The target is a ParB N-terminal domain-containing protein from a Halanaerobiaceae bacterium.

Target sequence: MLSALSLFRKPRYKSFSEEVNGRKLISRSYKGTRPIDVNKVVGSVGRCQNGQKECIDKHSQRYQNIKKALQNLQVLPAIKVYVLDNEYYIVDGHHRVEASKEVGVEFLDAEIIEFKYH

Starting nanobody, numbered sequentially along the chain: QVQLQESGGGLVQAGGSLRLSCKASGIIFRKYTMTWYRQAPGKERELVALITIGGAANTVDSVKGRFTISRDNVQNTVYLEMNNLKPEDTAVYYCNARRYSTREDYWGQGTQVTVSS

Backbone model:
């Protein structure tokens, strides 16, 4: 029961497509690369959404290598996100975001596209 | 000629503050990841804080909330603001500039920080 109860306390990843469904696009802006606070990552554009179950295998060698790199503050490639209403949605970099949250790394470089809707 | 010159070290009472600076010359500073390391006597050199070319600034857990890394790309300088210093922070602090695309790695000579109890 520990894992199930702890999952109820974690933010669920929102779906970008669901958040903008039925809204009218105002603008789409490339913001380049800048640091983002991983704790403002609330959702995903891809398959890591609509549930409490992790979309990534945290036991995989890929995840463990990324986690180890972040524990040592090694520089990793920038993630990719959309911004909607000052919140971030992952396009690419789900392992980096999840591993950063787990090890306590607060900031990642991200390539940002900002969306505004009515 | 690449040079990294640390300054701002010294002797300080526990609970005190210091600001370390590292001025770089001979590089295009904004293209380098800047890192502070420290080495206490008889210990291995350890990472303290890192700031990327994009500006993502992170510290290790042992100094989180007490130390802040920042950079000034106009003055070609990286800073380490150290607050609430403890005797275990006593070490030589080294500035490192790393550019991953060219695999360049440069080190300063270090500055001594001594925290008295």
């Amino acid at each position: 029961m520990l894992s199930a109860l702890s999952l109820f306390r974690k933010p669920r990843y929102k779906s970008f497509s669901e958040e903008v469904n039925g809204r009218k696009l105002i603008s789409r802006s490339y913001k380049g690369t800048r640091p983002i606070d991983v704790n403002k990552v609330v959702g995903s554009v891809g398959r890591c959404q609509n549930g409490q179950k992790e979309c990534i295998d945290k036991h995989s060698q890929r995840y463990q290598n990324i986690k180890k790199a972040l524990q040592n503050l090694q520089v990793l490639p920038a993630i990719k996100v959309y911004v909607l209403d000052n919140e971030y949605y992952i396009v690419d970099g789900h392992h980096r975001v999840e591993a950063s949250k787990e090890v306590g790394v607060e900031f990642l470089d991200a390539e940002i596209i900002e969306f505004k809707y009515h | 000629q690449v040079q990294l010159q640390e300054s701002g070290g010294g002797l300080v009472q526990a609970g005190g503050s210091l600001r370390l600076s590292c001025k770089a010359s001979g590089i295009i500073f904004r293209k380098y990841t800047m890192t502070w390391y420290r080495q206490a006597p008889g210990k291995e050199r350890e990472l303290v804080a890192l700031i990327t070319i994009g500006g993502a600034a992170n510290t290790v857990d042992s100094v989180k909330g007490r130390f802040t890394i920042s950079r000034d790309n106009v003055q070609n300088t990286v800073y380490l603001e150290m607050n609430n210093l403890k005797p275990e922070d006593t070490a030589v602090y080294y500035c490192n500039a790393r550019r991953y695309s060219t695999r360049e790695d440069y080190w300063g000579q270090g500055t001594q920080v001594t925290v008295s109890s």

All the structures and effects described here come from computer models, and none has been checked in the lab.

## Valine at 50, histidine at 100

The first variant gives the nanobody valine in place of Leu50 and histidine in place of Tyr100. Leu50, in CDR2, rests against the target's Leu73 and Val75, while Tyr100 reaches Val75 from CDR3. For this variant, we'd expect binding to be stronger than the starting design's.

Val50 keeps only the Leu73 contact, and His100 has no lasting partner on the target. Those losses don't explain the gain, and neither mutation can be credited alone. Both carry forward into the parent sequence, the best design so far.

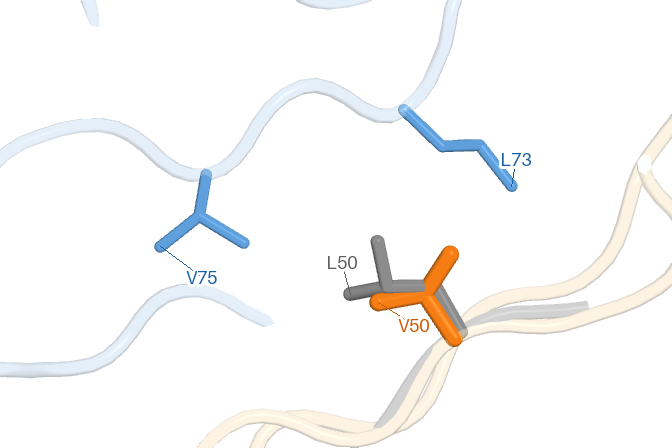
Valine in place of Leu50 near the target's Leu73 and Val75, with the old side chain gray, the new one orange and target residues blue. Each close-up shows one of several predicted models, with close polar atoms joined by dashes; the discussion ignores those that don't recur across predictions.

## Arginine at 54

Next comes arginine in place of Gly54, a CDR2 residue that just grazes the target's Thr33, Arg34, Pro35 and Asp109. The predicted effect on binding is to weaken it sharply.

The model can no longer place the nanobody reliably. Arginine might pair with Asp109 in principle, but it is probably too long here, and its positive charge may sit poorly near the target's Arg34.

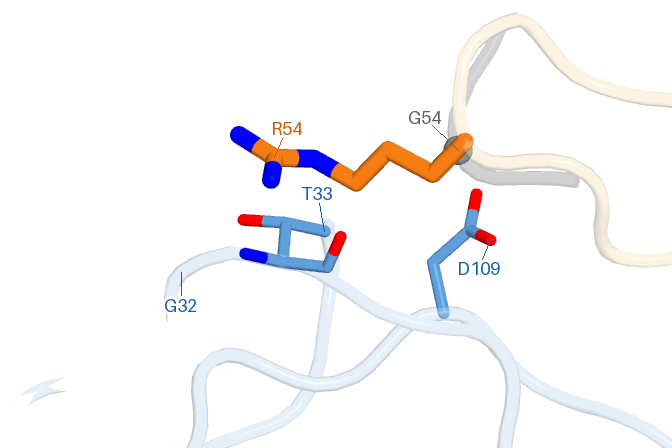
Arginine in place of Gly54, overlaid on the parent's pose beside target residues Gly32, Thr33 and Asp109.

## Isoleucine at 54

Isoleucine in place of Gly54 offers the same lightly touched target patch a branched, uncharged side chain. Compared with the parent sequence, this mutation is predicted to reduce affinity greatly.

Again the binding pose is uncertain. Charge can't be the cause this time, so isoleucine's particular shape may be a poor fit. Gly54 stays.

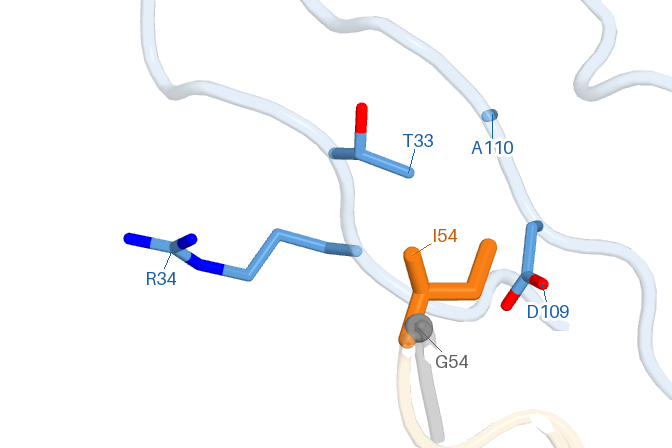
Isoleucine in place of Gly54, overlaid on the parent's pose beside target residues Thr33, Arg34, Asp109 and Ala110.

## Methionine at 57

This variant has methionine in place of Ala57, a CDR2 residue in marginal contact with the target's Phe107. We'd expect its binding to be far weaker than the parent's.

No dependable complex emerges, so contacts offer no explanation. The longer side chain may disturb CDR2, whose neighboring Ala56 and Asn58 both hydrogen-bond to the target.

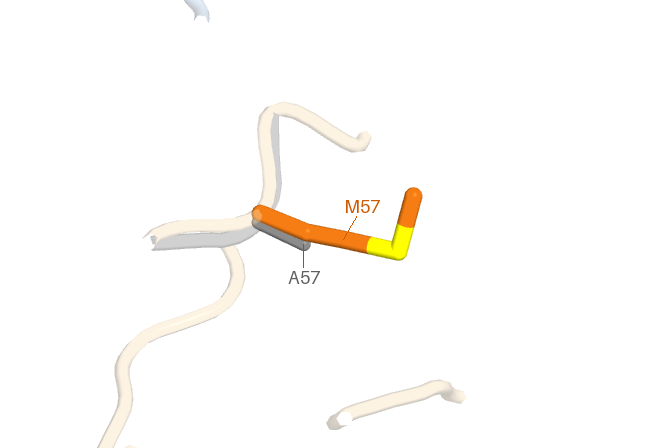
Methionine in place of Ala57, with no target residue near enough to show.

## Serine at 52

Serine in place of Thr52 removes a methyl group from a CDR2 residue that touches the target's Val75 and hydrogen-bonds to its Asp109. What this does to binding, the model predicts, is strengthen it.

Ser52 keeps both interactions, so the contacts don't reveal the source of the gain. Perhaps the slimmer side chain lets the hydroxyl meet the aspartate more comfortably. Ser52 joins the parent sequence.

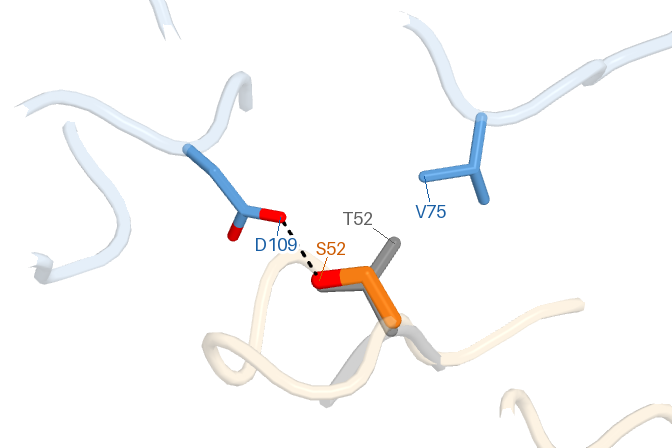
Serine in place of Thr52, with the target's Val75 and Asp109.

## Tyrosine at 52

Tyrosine in place of Ser52 keeps a hydroxyl at the position that meets the target's Val75 and Asp109, but mounts it on an aromatic ring. Relative to the parent sequence, it is predicted to lower affinity steeply.

The nanobody's placement becomes unreliable. A site that accepts serine and threonine likely needs its hydroxyl close to the backbone and has little room for a ring.

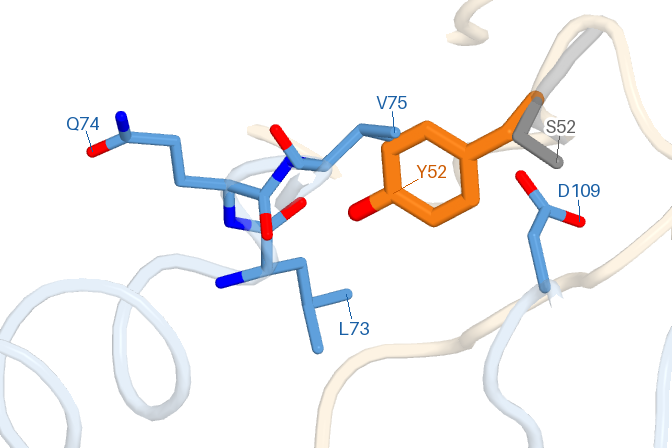
Tyrosine in place of Ser52, overlaid on the parent's pose beside target residues Leu73, Gln74, Val75 and Asp109.

## Tyrosine at 58

The nanobody's Asn58, also in CDR2, lies against the target's Leu73 and hydrogen-bonds to the backbone of Glu106 and Phe107. With tyrosine in place of Asn58, we'd expect binding to be much weaker than the parent's.

The model finds no convincing arrangement. Asparagine's short amide can both donate and accept hydrogen bonds along a backbone, and a bulky ring probably can't reproduce that geometry.

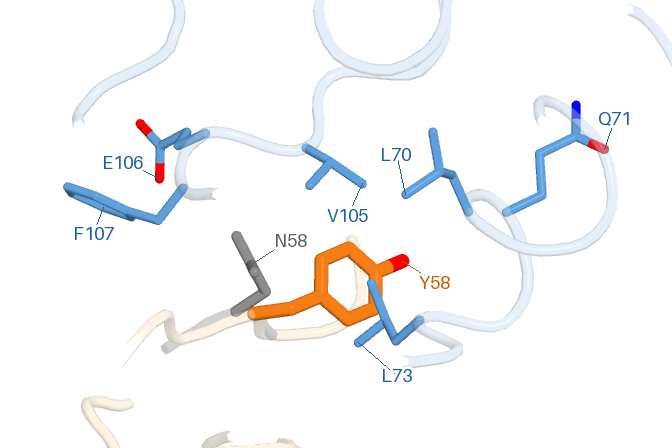
Tyrosine in place of Asn58, overlaid on the parent's pose beside target residues Leu70, Gln71, Leu73, Val105, Glu106 and Phe107.

## Proline at 50

Here the nanobody takes proline in place of Val50, which touches the target's Leu73. The computed effect is to weaken binding substantially.

Yet Pro50 contacts both Leu73 and Val75, the nanobody's Thr33 settles against Val75, and the backbone of its Gly54 gains a hydrogen bond to Asp109. These additions don't account for the result. Proline lacks a backbone NH and may strain the strand leading into the CDR2 loop, so Val50 stays.

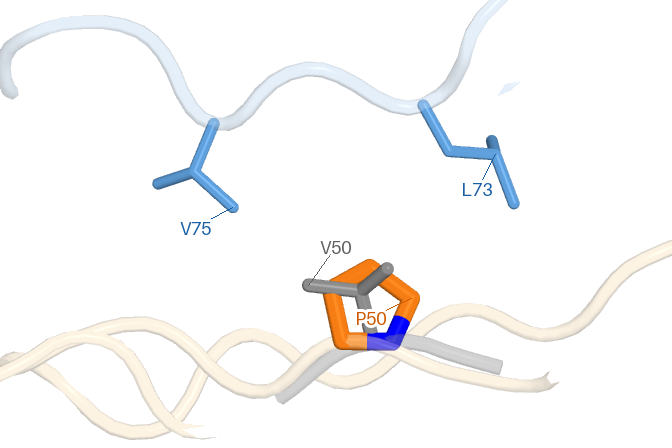
Proline in place of Val50, with the target's Leu73 and Val75.

## Serine at 56

Serine in place of Ala56 adds a hydroxyl to a CDR2 residue that sits against the target's Phe107 and Leu108 and bonds to Asp109 through its own backbone. Compared with the parent sequence, this is predicted to roughly preserve affinity.

Ser56 retains those contacts and adds a second hydrogen bond to Asp109. The new bond may only repay the cost of pulling water off the hydroxyl. The parent keeps alanine.

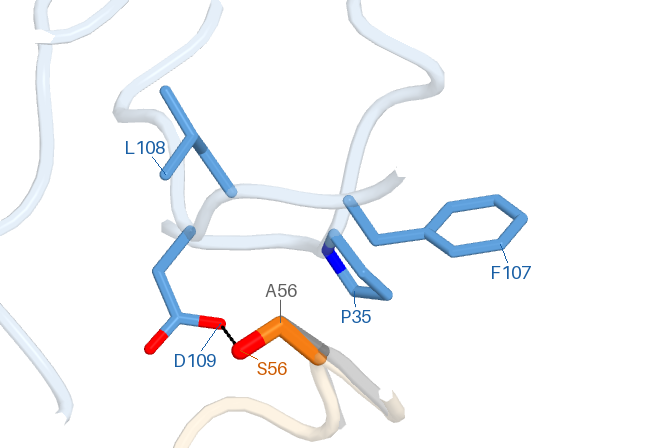
Serine in place of Ala56, with the target's Pro35, Phe107, Leu108 and Asp109.

## Valine at 33

In CDR1, the nanobody's Thr33 only brushes the target's Val75. For the variant with valine in place of Thr33, we'd expect binding to be on par with the parent's.

Val33 makes fuller contact with Val75, as suits two nonpolar side chains, but that seems too peripheral to matter. The mutation isn't carried forward.

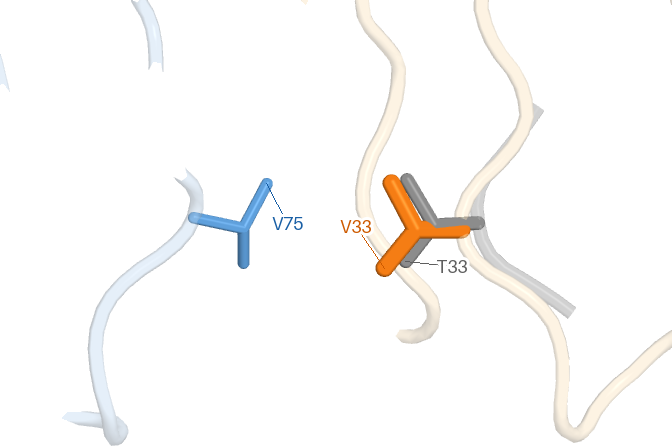
Valine in place of the nanobody's Thr33, with the target's Val75.

## Glutamine at 54, valine at 56

This variant combines glutamine in place of Gly54 with valine in place of Ala56. The glycine skims the target's Thr33, Arg34, Pro35 and Asp109, while the alanine meets Phe107, Leu108 and Asp109. What the pair is predicted to do to binding is weaken it severely.

The pose is too uncertain for contacts to be read. Two larger side chains could crowd the loop against the target, but either mutation might be responsible.

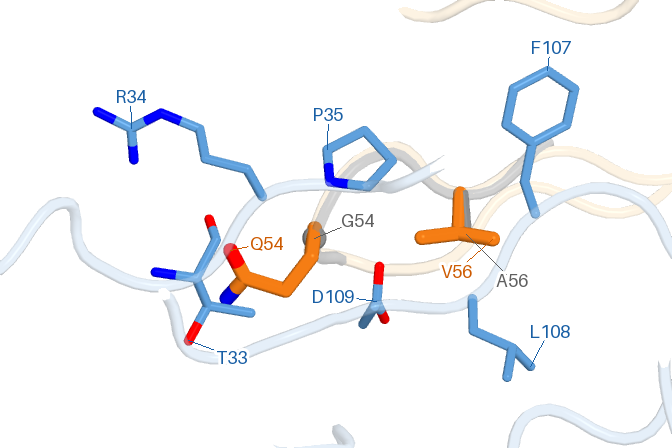
Glutamine in place of Gly54 and valine in place of Ala56, overlaid on the parent's pose beside target residues Thr33, Arg34, Pro35, Phe107, Leu108 and Asp109.

## Valine at 54

Valine in place of Gly54 brings a short, branched side chain to the glycine's faint contacts with the target's Thr33, Arg34, Pro35 and Asp109. Against the parent sequence, it is predicted to enhance affinity.

Val54 nestles against all four residues. Elsewhere, the nanobody's framework Leu47 picks up the target's Asn72, and Ala56 loses its backbone bond to Asp109. Valine plausibly fills a shallow space that glycine leaves empty. Isoleucine is only one carbon larger, so the fit may be very tight, though the contacts don't fully explain that contrast. Val54 enters the parent sequence.

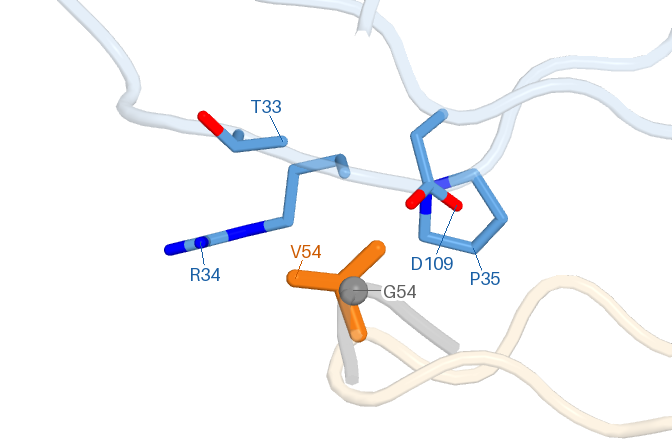
Valine in place of Gly54, with the target's Thr33, Arg34, Pro35 and Asp109.

## Serine at 33, leucine at 54

Now the nanobody gets serine in place of Thr33, which grazes the target's Val75, and leucine in place of Val54, which contacts the target's Thr33, Arg34, Pro35 and Asp109. We'd expect this variant to bind more weakly than the parent.

Ser33 remains marginal, while Leu54 keeps the target's Thr33 and Asp109 but loses Arg34 and Pro35. That suggests leucine matches the patch less well than valine, although the serine could contribute too.

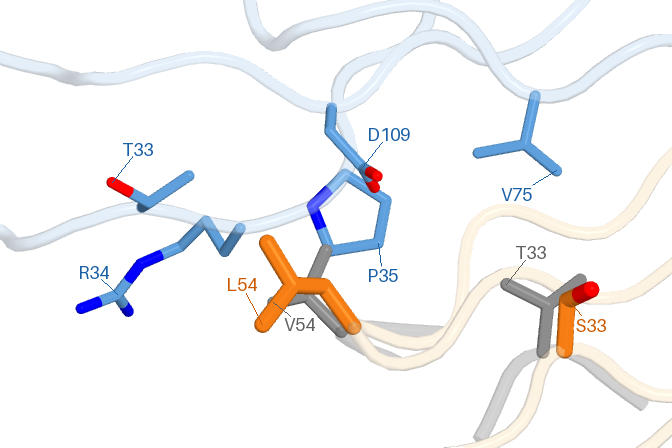
Leucine in place of Val54 and serine in place of the nanobody's Thr33, with target residues Thr33, Arg34, Pro35, Val75 and Asp109.

## Proline at 58

Proline in place of Asn58 alters the residue that touches the target's Leu73 and bonds to the backbone of Glu106 and Phe107. Its predicted effect is to weaken binding drastically.

The model can't settle on a binding mode. Proline's side chain forms no hydrogen bonds and its ring constrains the backbone, and either could undo this anchor.

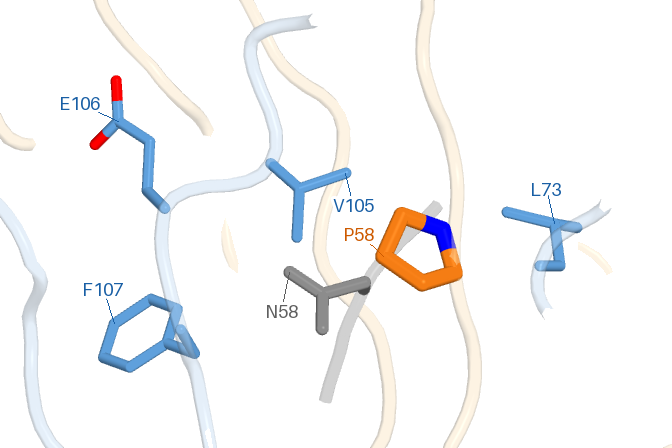
Proline in place of Asn58, with the target's Leu73, Val105, Glu106 and Phe107.

## Tryptophan at 59

The nanobody's Thr59, in CDR2, makes only glancing contact with the target's Leu73. Tryptophan in place of Thr59, compared with the parent sequence, is predicted to cut affinity heavily.

Trp59 gets no firmer hold on Leu73. Meanwhile, the nanobody's Leu47 loses the target's Asn72, and Asn58 loses Leu73. The large double ring seems to shift its neighbors while adding nothing of its own.

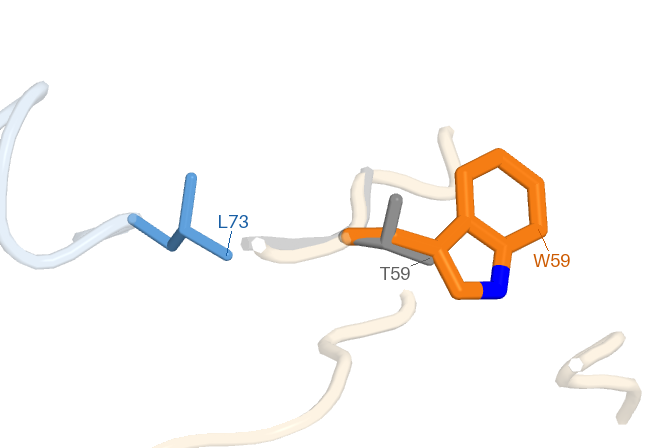
Tryptophan in place of Thr59, with the target's Leu73.

## Serine at 56, tyrosine at 59

This variant pairs serine in place of Ala56 with tyrosine in place of Thr59. In the current parent, Ala56 rests on the target's Pro35 and Phe107, and Thr59 brushes Leu73. We'd expect binding to be about level with the parent's.

Ser56 keeps Phe107, gives up Pro35, and hydrogen-bonds to Asp109 and the backbone of Leu108. Tyr59 still hardly meets Leu73. Position 59 apparently tolerates a single ring, at least alongside Ser56, and extra hydrogen bonds at 56 again bring no net gain. Neither mutation is kept.

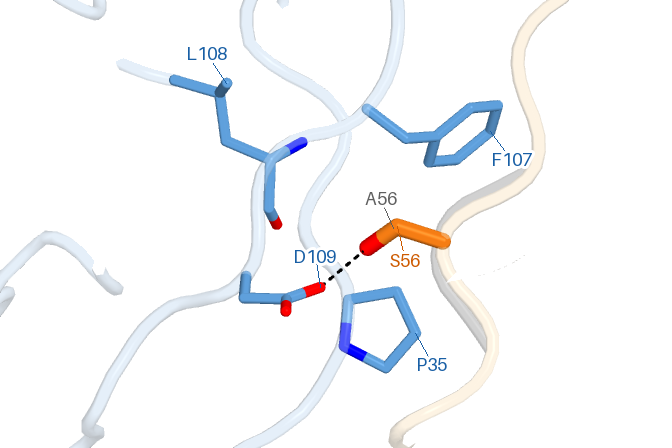
Serine in place of Ala56, with the target's Pro35, Phe107, Leu108 and Asp109.

## Glutamine at 58

Glutamine in place of Asn58 lengthens by one carbon the side chain that meets the target's Leu73 and the backbone of Glu106 and Phe107. What this does to predicted binding is weaken it greatly.

No trustworthy pose results. Since the amide is still there, its reach is probably as important as its chemistry.

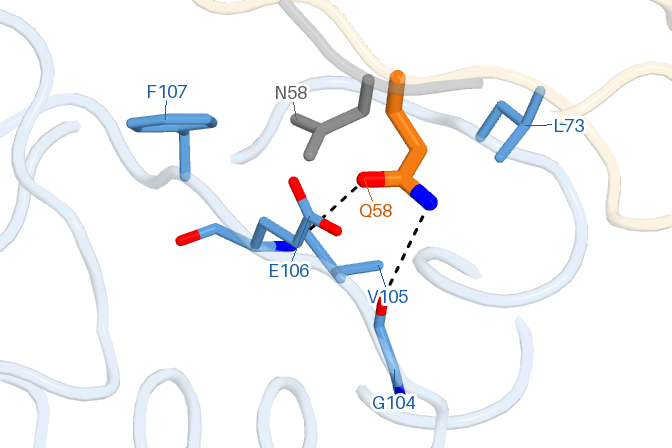
Glutamine in place of Asn58, overlaid on the parent's pose beside target residues Leu73, Gly104, Val105, Glu106 and Phe107.

## What this target wants

The best design carries Val50, Ser52, Val54 and His100. It has a confidently modeled interface and is predicted to bind far better than the starting nanobody.

Its sequence: QVQLQESGGGLVQAGGSLRLSCKASGIIFRKYTMTWYRQAPGKERELVAVISIVGAANTVDSVKGRFTISRDNVQNTVYLEMNNLKPEDTAVYYCNARRHSTREDYWGQGTQVTVSS

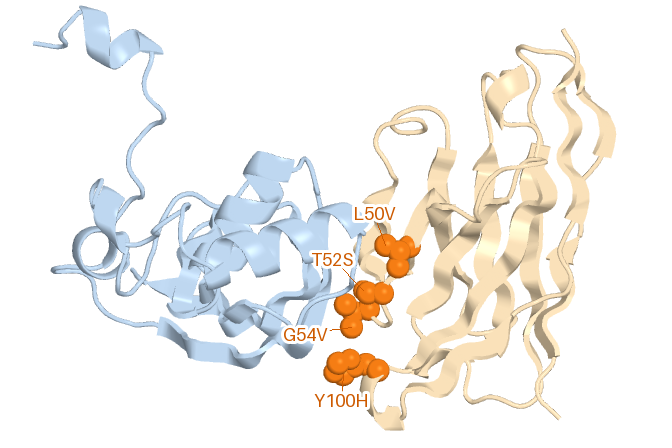
The final complex, with the target pale blue, the nanobody pale orange and the side chains that differ from the start as orange spheres.

The predictions favor an interface carried by compact CDR2 side chains. Position 58 prefers asparagine, bonded to the target backbone at Glu106 and Phe107. Position 52 wants a small hydroxyl for the target's Asp109, with serine ahead of threonine. Valine suits position 54, covering the target's Thr33 to Pro35, and alanine or serine serves at 56, against Phe107.

The target's Leu73 is met by the nonpolar Val50 and framework Leu47, while framework Lys64 hydrogen-bonds to the target backbone at Gly104. His100 makes no sustained contact, and its value is unresolved because it arrived with Val50.

The models argue against proline at 50, tyrosine at 52, arginine or isoleucine at 54, methionine at 57, tryptophan at 59, and every replacement tried at 58. They favor side chains of the right length and shape, since extra contacts alone often leave predicted binding no better.